The target is cytochrome c oxidase subunit 6B-like protein new16, from Microascales.

Target sequence: MGLFGSSKEETRREAVRSGSAVPTRSERLLCWAARDAYFACLDANNIVNAHAEAAAAAAKCPAESKEFERDCARQWVKYFKDWRVADDARRKRIEKLEKEGAEPINLAVRPVN

Starting minibinder: DKKEKAKEILRILLPILKELANSSKNSEFYQFMIKEVEAALKDELDEEDLIDIIIFIANFIIFQLNQ

Predicted starting complex, target first:
């Protein structure tokens, strides 16, 4: 692999992953697509908290996890996983309130992109 | 000029992020965001890229405050 591959591209990818460079919109779209594919795989396997169920997530969704971590900044990977947990808790609170007769409030329905 | 307004907003957010990094248990996230904002102000990003970053920072701060 080394120099003979895409070392300029790997240097750019590392800069984006580390936060030294801001991803372009094209790079962000790849990150978001990889995130969505990873979360879809987690949904299919009934995993909400990818940190708490890291072993199951790694066993069930290895390819999706690899692409997510490849295409996104490290801190965004961590943040999106945290956000998923908070979003699930939010949805459950809304469902509970609706069952108790509260009117729905549609404040936010998707993760920050 | 929306691009310049977006940059101005990022310049305003920068000291806020620095204060949050100094006083928060999630300093790593805020330090990473500071790094991203500083890079965004140096790079030639288009308007949509700058707006996306602003929205992301705002939602992240809201997320952290609700933890």
């Amino acid at each position: 692999m080394g120099l003979f591959g895409s070392s300029k591209e790997e240097t750019r990818r590392e800069a984006v992953r580390s936060g030294s460079a801001v991803p372009t919109r094209s790079e962000r779209l790849l990150c978001w697509a990889a995130r969505d594919a990873y979360f879809a795989c987690l949904d299919a396997n009934n995993i909400v908290n990818a940190h708490a169920e890291a072993a199951a997530a790694a066993a069930k969704c290895p390819a999706e996890s690899k692409e997510f971590e490849r295409d996104c900044a490290r801190q965004w990977v961590k943040y999106f996983k945290d956000w998923r947990v908070a979003d699930d808790a939010r949805r459950k609170r809304i469902e509970k309130l609706e069952k108790e007769g509260a009117e729905p409030i549609n404040l936010a329905v998707r993760p920050v992109n | 000029d929306k691009k310049e307004k977006a940059k101005e907003i990022l310049r305003i957010l920068l000291p806020i992020l620095k204060e949050l990094a100094n006083s928060s248990k999630n300093s790593e996230f805020y330090q990473f965001m500071i790094k991203e904002v500083e890079a965004a102000l140096k790079d030639e990003l288009d308007e949509e890229d700058l707006i996306d970053i602003i929205i992301f920072i705002a939602n992240f701060i809201i997320f952290q405050l609700n933890q």

All structures here are predicted, and every verdict on binding is computed from them rather than measured.

## Variant 1: N22S

Introducing N22S into the binder keeps its predicted affinity for the target. Position 22 lies in helix 1, where neither asparagine nor serine makes lasting contact. Binder K35 loses a hydrogen bond to the backbone of target S18 at no apparent cost. The starting design remains the running best.

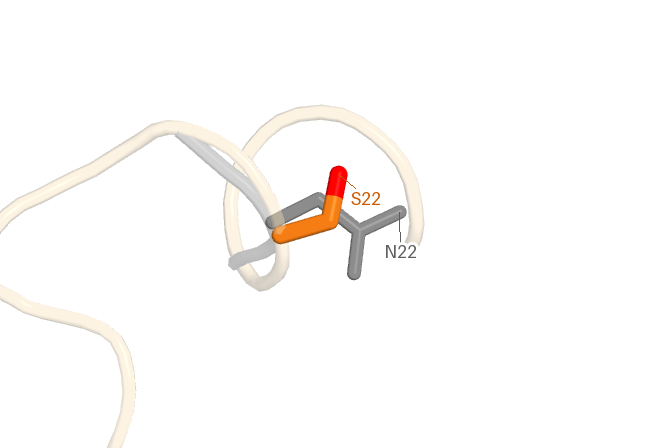
N22S, with the old side chain gray and the new one orange; target residues, blue in close-ups, are too distant to appear here. Here and below, any dashes link polar atoms that lie close in one sampled model; the text counts only contacts that most of the models share.

## Variant 2: N59F

With N59F, predicted binding is about unchanged from the running best. In helix 3, asparagine rests against target V112, whereas phenylalanine reaches target W83 and P111. Other binder aromatics both gain and lose contacts, suggesting an even trade, and the mutation is not kept.

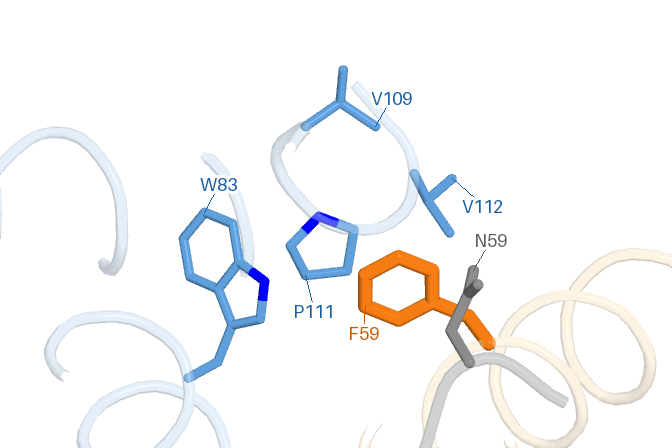
N59F with target W83, V109, P111 and V112.

## Variant 3: N59P

Modelled binding strength for the N59P variant seems lower than for the running best. Asparagine touches target V112, but with proline the binder cannot be placed reliably. Since phenylalanine is tolerated here, the likely problem is the backbone: proline lacks the amide hydrogen that helices use and may distort helix 3.

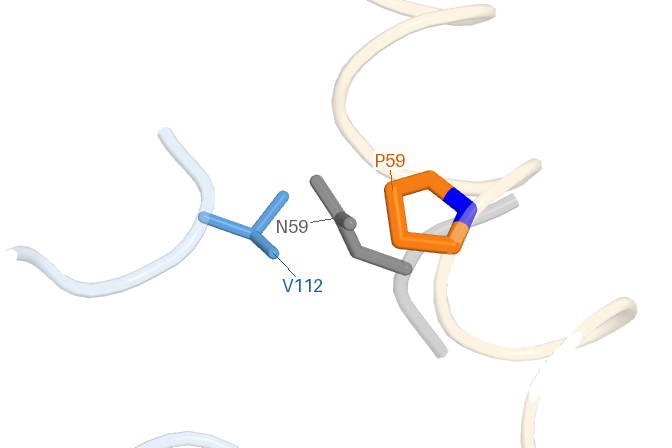
N59P, overlaid on the earlier design's pose, with target V112.

## Variant 4: F32Y+E36Q+A40I

Between the running best and the F32Y+E36Q+A40I variant, neither is predicted to bind clearly better. All three mutations sit in helix 2. Tyrosine adds a hydrogen bond to target W76 but gives up target S18 and A73. Glutamine bonds to the backbone of target G19, and both it and isoleucine meet target V22, which their predecessors only graze. Contacts lost by binder K35 and L45 may offset these gains, and the set is left behind.

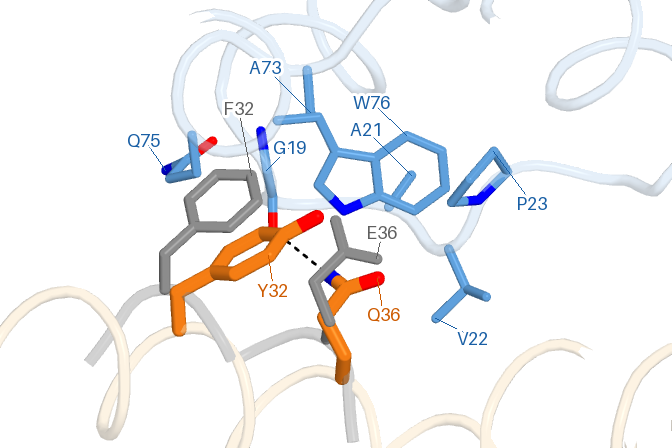
F32Y and E36Q with target G19, A21, V22, P23, A73, Q75 and W76.

## Variant 5: A40G

Introducing A40G leaves the binder's computed affinity about where it is. This helix 2 alanine only brushes target V22, so removing its methyl group probably sacrifices little. Binder E36 settles against that valine, while binder F32 and K35 lose contacts around target S18. The running best stands.

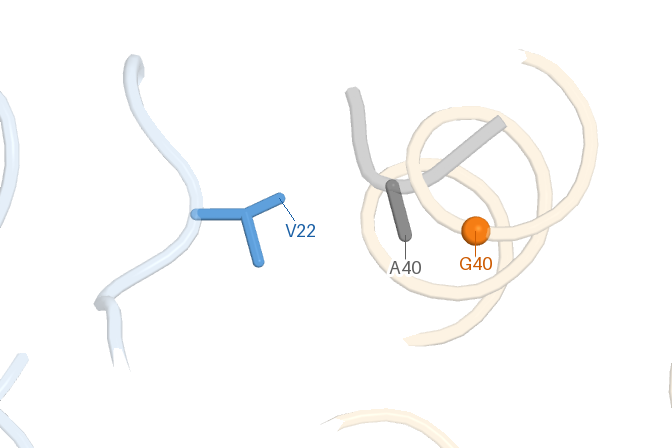
A40G with target V22.

## Variant 6: F63H

With F63H, predicted binding deteriorates relative to the running best. Binder F63, near the end of helix 3, nestles among target Y79, D82, W83 and A86. The histidine variant has no dependable placement. A smaller, more polar ring plausibly suits this largely hydrophobic patch less well.

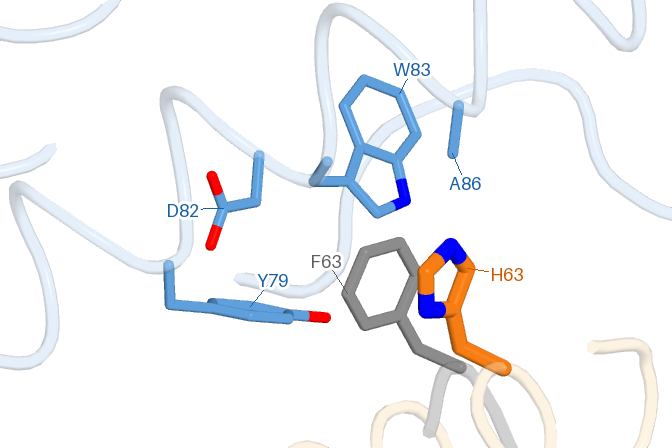
F63H, overlaid on the earlier design's pose, with target Y79, D82, W83 and A86.

## Variant 7: S27P+F29D+L45F

Predicted binding strength for the S27P+F29D+L45F variant seems higher than for the running best. In helix 2, position 29 trades aromatic packing against target Q75, K78 and Y79 for a salt bridge to K78. Loop position 45 keeps its contact with target V22, which binder A39 now also meets. Position 27 stays off the target, though proline may suit the start of its helix. No single mutation can take the credit, and all three carry forward.

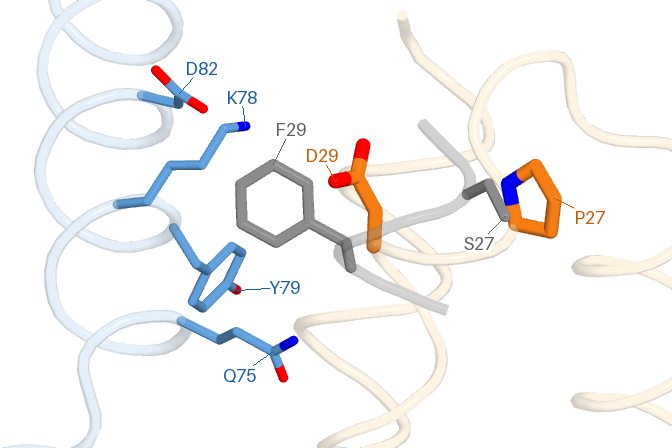
F29D and S27P with target Q75, K78, Y79 and D82.

## Variant 8: F32L

Of the running best and the F32L variant, the better predicted binder is the variant, by a wide margin. Leucine in helix 2 retains phenylalanine's contacts with target Q75 and W76 and also meets target G19. Around it, binder M33 gains packing against target W76, binder D29 makes a backbone hydrogen bond with target Q75, and binder K35 bonds to the backbone of target S20. The smaller hydrophobic side chain may let the helix seat more closely. F32L joins the running best.

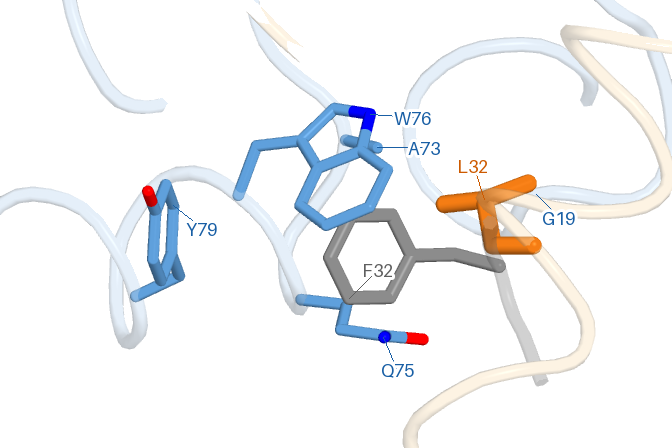
F32L with target G19, A73, Q75, W76 and Y79.

## Variant 9: F63N

Introducing F63N sharply lowers the binder's predicted affinity. Asparagine still reaches target Y79 and W83 but loses target D82 and A86. Together with the histidine result, this suggests that the patch needs a large nonpolar surface to cover it.

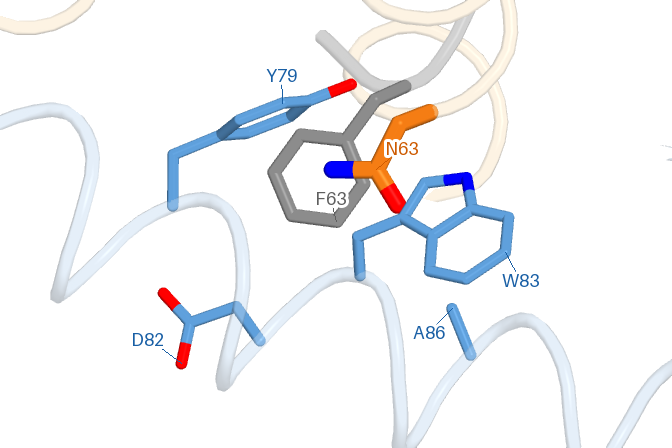
F63N with target Y79, D82, W83 and A86.

## Variant 10: E36R+D46E+E48V

With E36R+D46E+E48V, computed binding falls far below the running best. Before mutation, binder E36 forms a salt bridge with target R28, a hydrogen bond with target W76 and a contact with target P23. Binder D46 in the loop and E48 in helix 3 both pair with target R25. The variant yields no trustworthy arrangement. Losing acids and adding a positive charge beside two arginines is a plausible cause, but this variant cannot separate the effects.

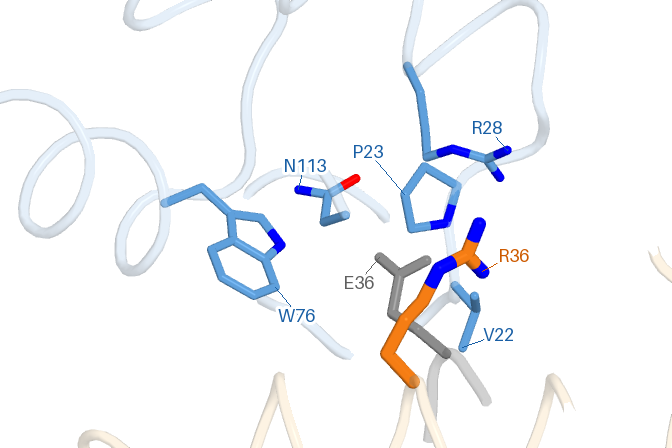
E36R with target V22, P23, R28, W76 and N113.

## Variant 11: E36K

Modelled binding strength for the E36K variant seems much lower than for the running best. Lysine replaces the acid that pairs with target R28, and the binder's position again becomes uncertain. A positive residue here is enough by itself for a large loss, probably through repulsion. Neutral glutamine is tolerated in variant 4, albeit with other mutations and in an earlier design.

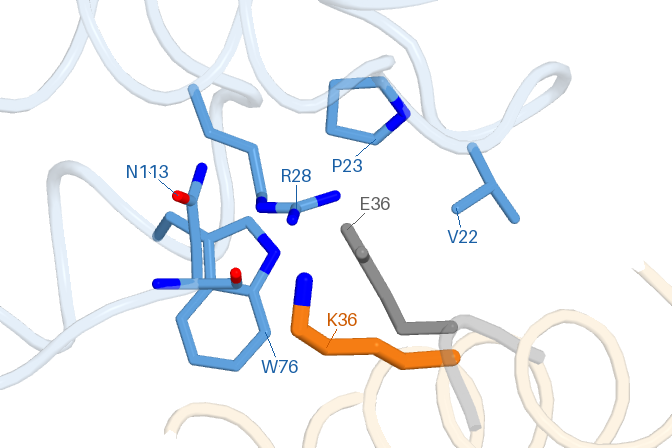
E36K with target V22, P23, R28, W76 and N113.

## Variant 12: D29Y+M33F+F63M

Of the running best and the D29Y+M33F+F63M variant, the running best is predicted to bind far better. Tyrosine exchanges the backbone bond with target Q75 for hydrogen bonds to target K78 and D82. Both new rings meet target Y79, and methionine touches the same residues as binder F63. However, binder L32, K35 and E36 lose contacts with target G19, S20 and P23, respectively. Extra bulk may lift helix 2 from that loop, or methionine may be a poor substitute for the ring.

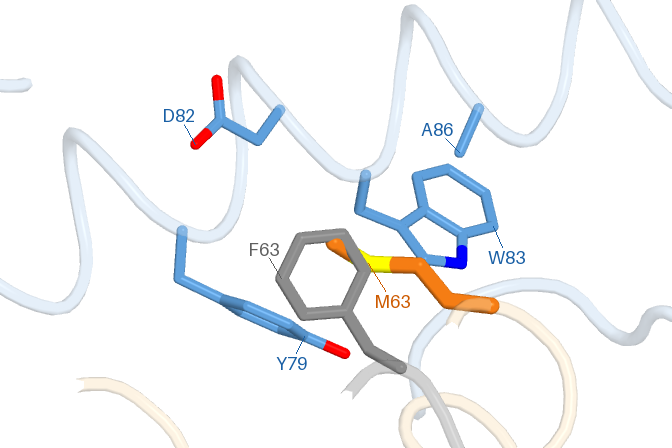
F63M with target Y79, D82, W83 and A86.

## Variant 13: L32V+A39E+D49S

Introducing L32V+A39E+D49S greatly reduces expected affinity. Valine misses leucine's contact with target G19, and glutamate only skims target V22, where alanine fits against it. In helix 3, serine gives up aspartate's salt bridges to target R25 and R28. Looser packing and lost charge pairing could both contribute.

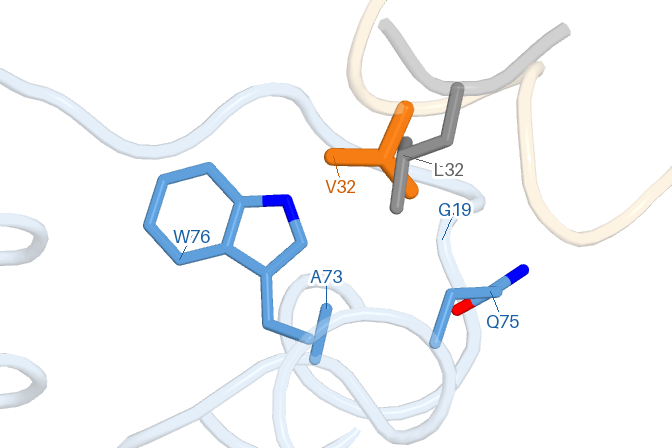
L32V with target G19, A73, Q75 and W76.

## Variant 14: E48R

With E48R, predicted binding holds roughly steady. The salt bridge to target R25 disappears, and the new arginine finds no stable partner. Binder D46 and D49 also pair with that residue in the running best, which may make E48 dispensable. The mutation is not adopted.

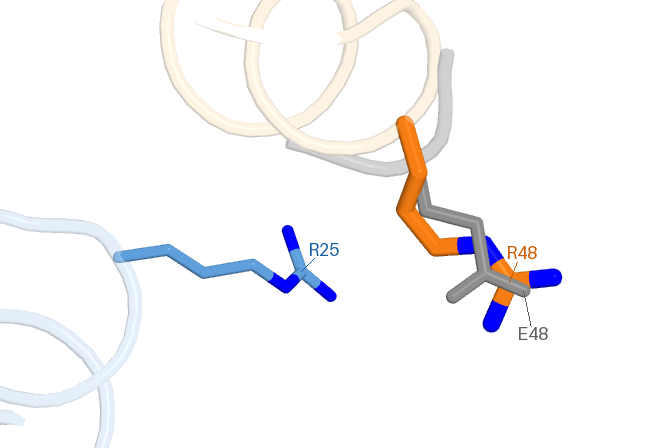
E48R with target R25.

## Variant 15: D29A

Computed binding strength for the D29A variant seems lower than for the running best. Alanine makes only glancing contact with target Q75 and W76. The backbone hydrogen bond with target Q75 goes, as does the one between binder F60 and target Y79. Aspartate may help position the beginning of helix 2, with effects that reach the neighbouring helix.

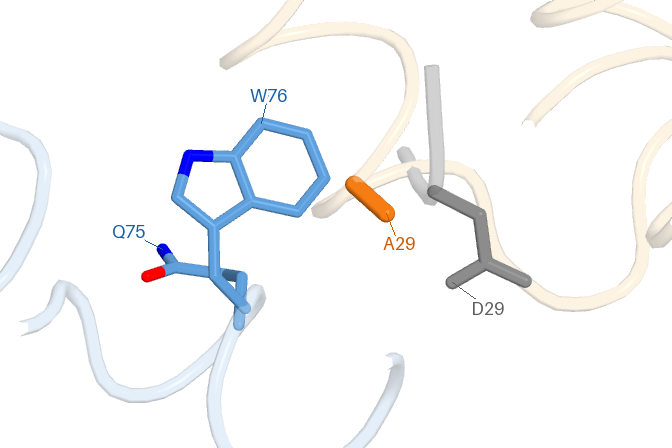
D29A with target Q75 and W76.

## Variant 16: D46E

Between the running best and the D46E variant, predicted binding favors neither. The longer glutamate keeps the loop's charge but loses the salt bridge to target R25. That pairing therefore looks optional, and the running best keeps its aspartate.

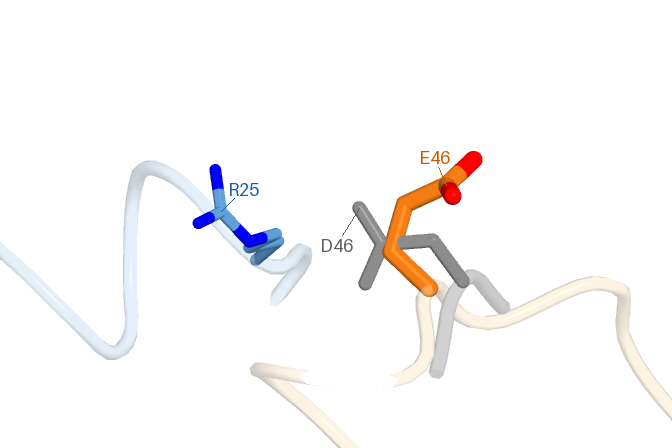
D46E with target R25.

## Variant 17: F45Y+I53V+F60L

Introducing F45Y+I53V+F60L causes a large drop in predicted affinity. Tyrosine in the loop makes only marginal contact, like the phenylalanine it replaces. In helix 3, valine loses isoleucine's contact with target R28, while leucine still meets target W76 and Y79 but lacks the backbone bond to Y79. Binder M33 and K35 lose contacts too. Shrinking two hydrophobic side chains may loosen the interface, though no mutation is tested alone.

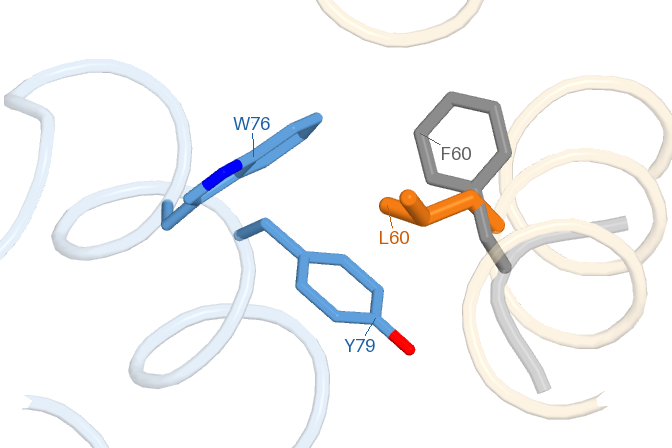
F60L with target W76 and Y79.

## Variant 18: I55P

With I55P, predicted binding improves on the running best. Neither residue at this helix 3 position holds a contact with the target. Elsewhere, binder F45 closes onto target V22 and R28, and binder E48 gains a backbone hydrogen bond with target R25, while binder D46 and I53 lose their links to target R25 and R28, respectively. These exchanges do not clearly explain the gain. Proline may bend the helix favorably here, unlike at position 59. I55P is kept.

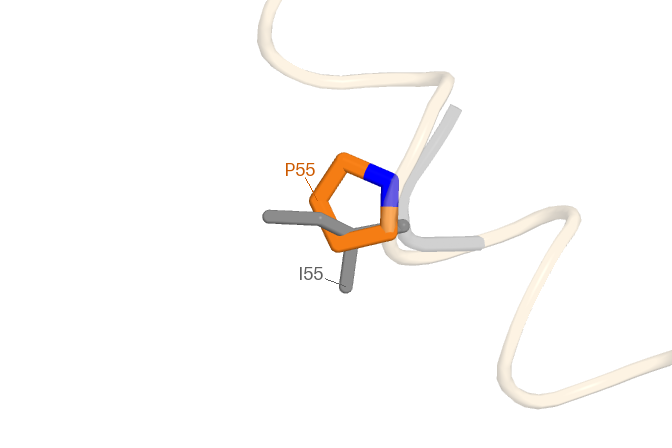
I55P, with no target residue near enough to be drawn.

## What the target wants

The best design overall carries S27P+F29D+F32L+L45F+I55P. It has a confidently modelled interface and is predicted to bind far better than the starting design.

Final sequence: DKKEKAKEILRILLPILKELANSSKNPEDYQLMIKEVEAALKDEFDEEDLIDIIPFIANFIIFQLNQ

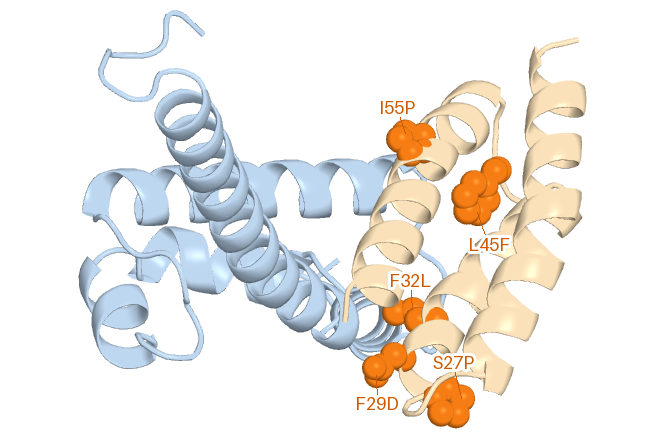
The whole final complex, with the target pale blue, the binder pale orange and side chains that differ from the start as orange spheres.

The predictions favor hydrophobic side chains over the target's aromatic surface. Binder F56 covers target W32, W76 and F80, binder F60 covers target W76 and Y79, and binder F63 sits against target Y79 and W83. On helix 2, leucine is strongly preferred to phenylalanine at position 32, and aspartate to alanine at 29. Binder M33 adds contact with target W76, while binder K35, A39 and F45 hold the target loop around V22.

They also favor acids facing the target's arginines, with binder E36, D49 and D52 supplying the salt bridges to target R25 and R28. The bridges from binder positions 46 and 48 each appear expendable.

The changes they disfavor are a positive charge at binder position 36, a smaller polar residue at 63 and proline at 59, even though proline helps at 55. Bulky rings at both 29 and 33, valine at 32, glutamate at 39 and smaller residues at 49, 53 and 60 also warrant caution, although their predicted losses appear only in combinations.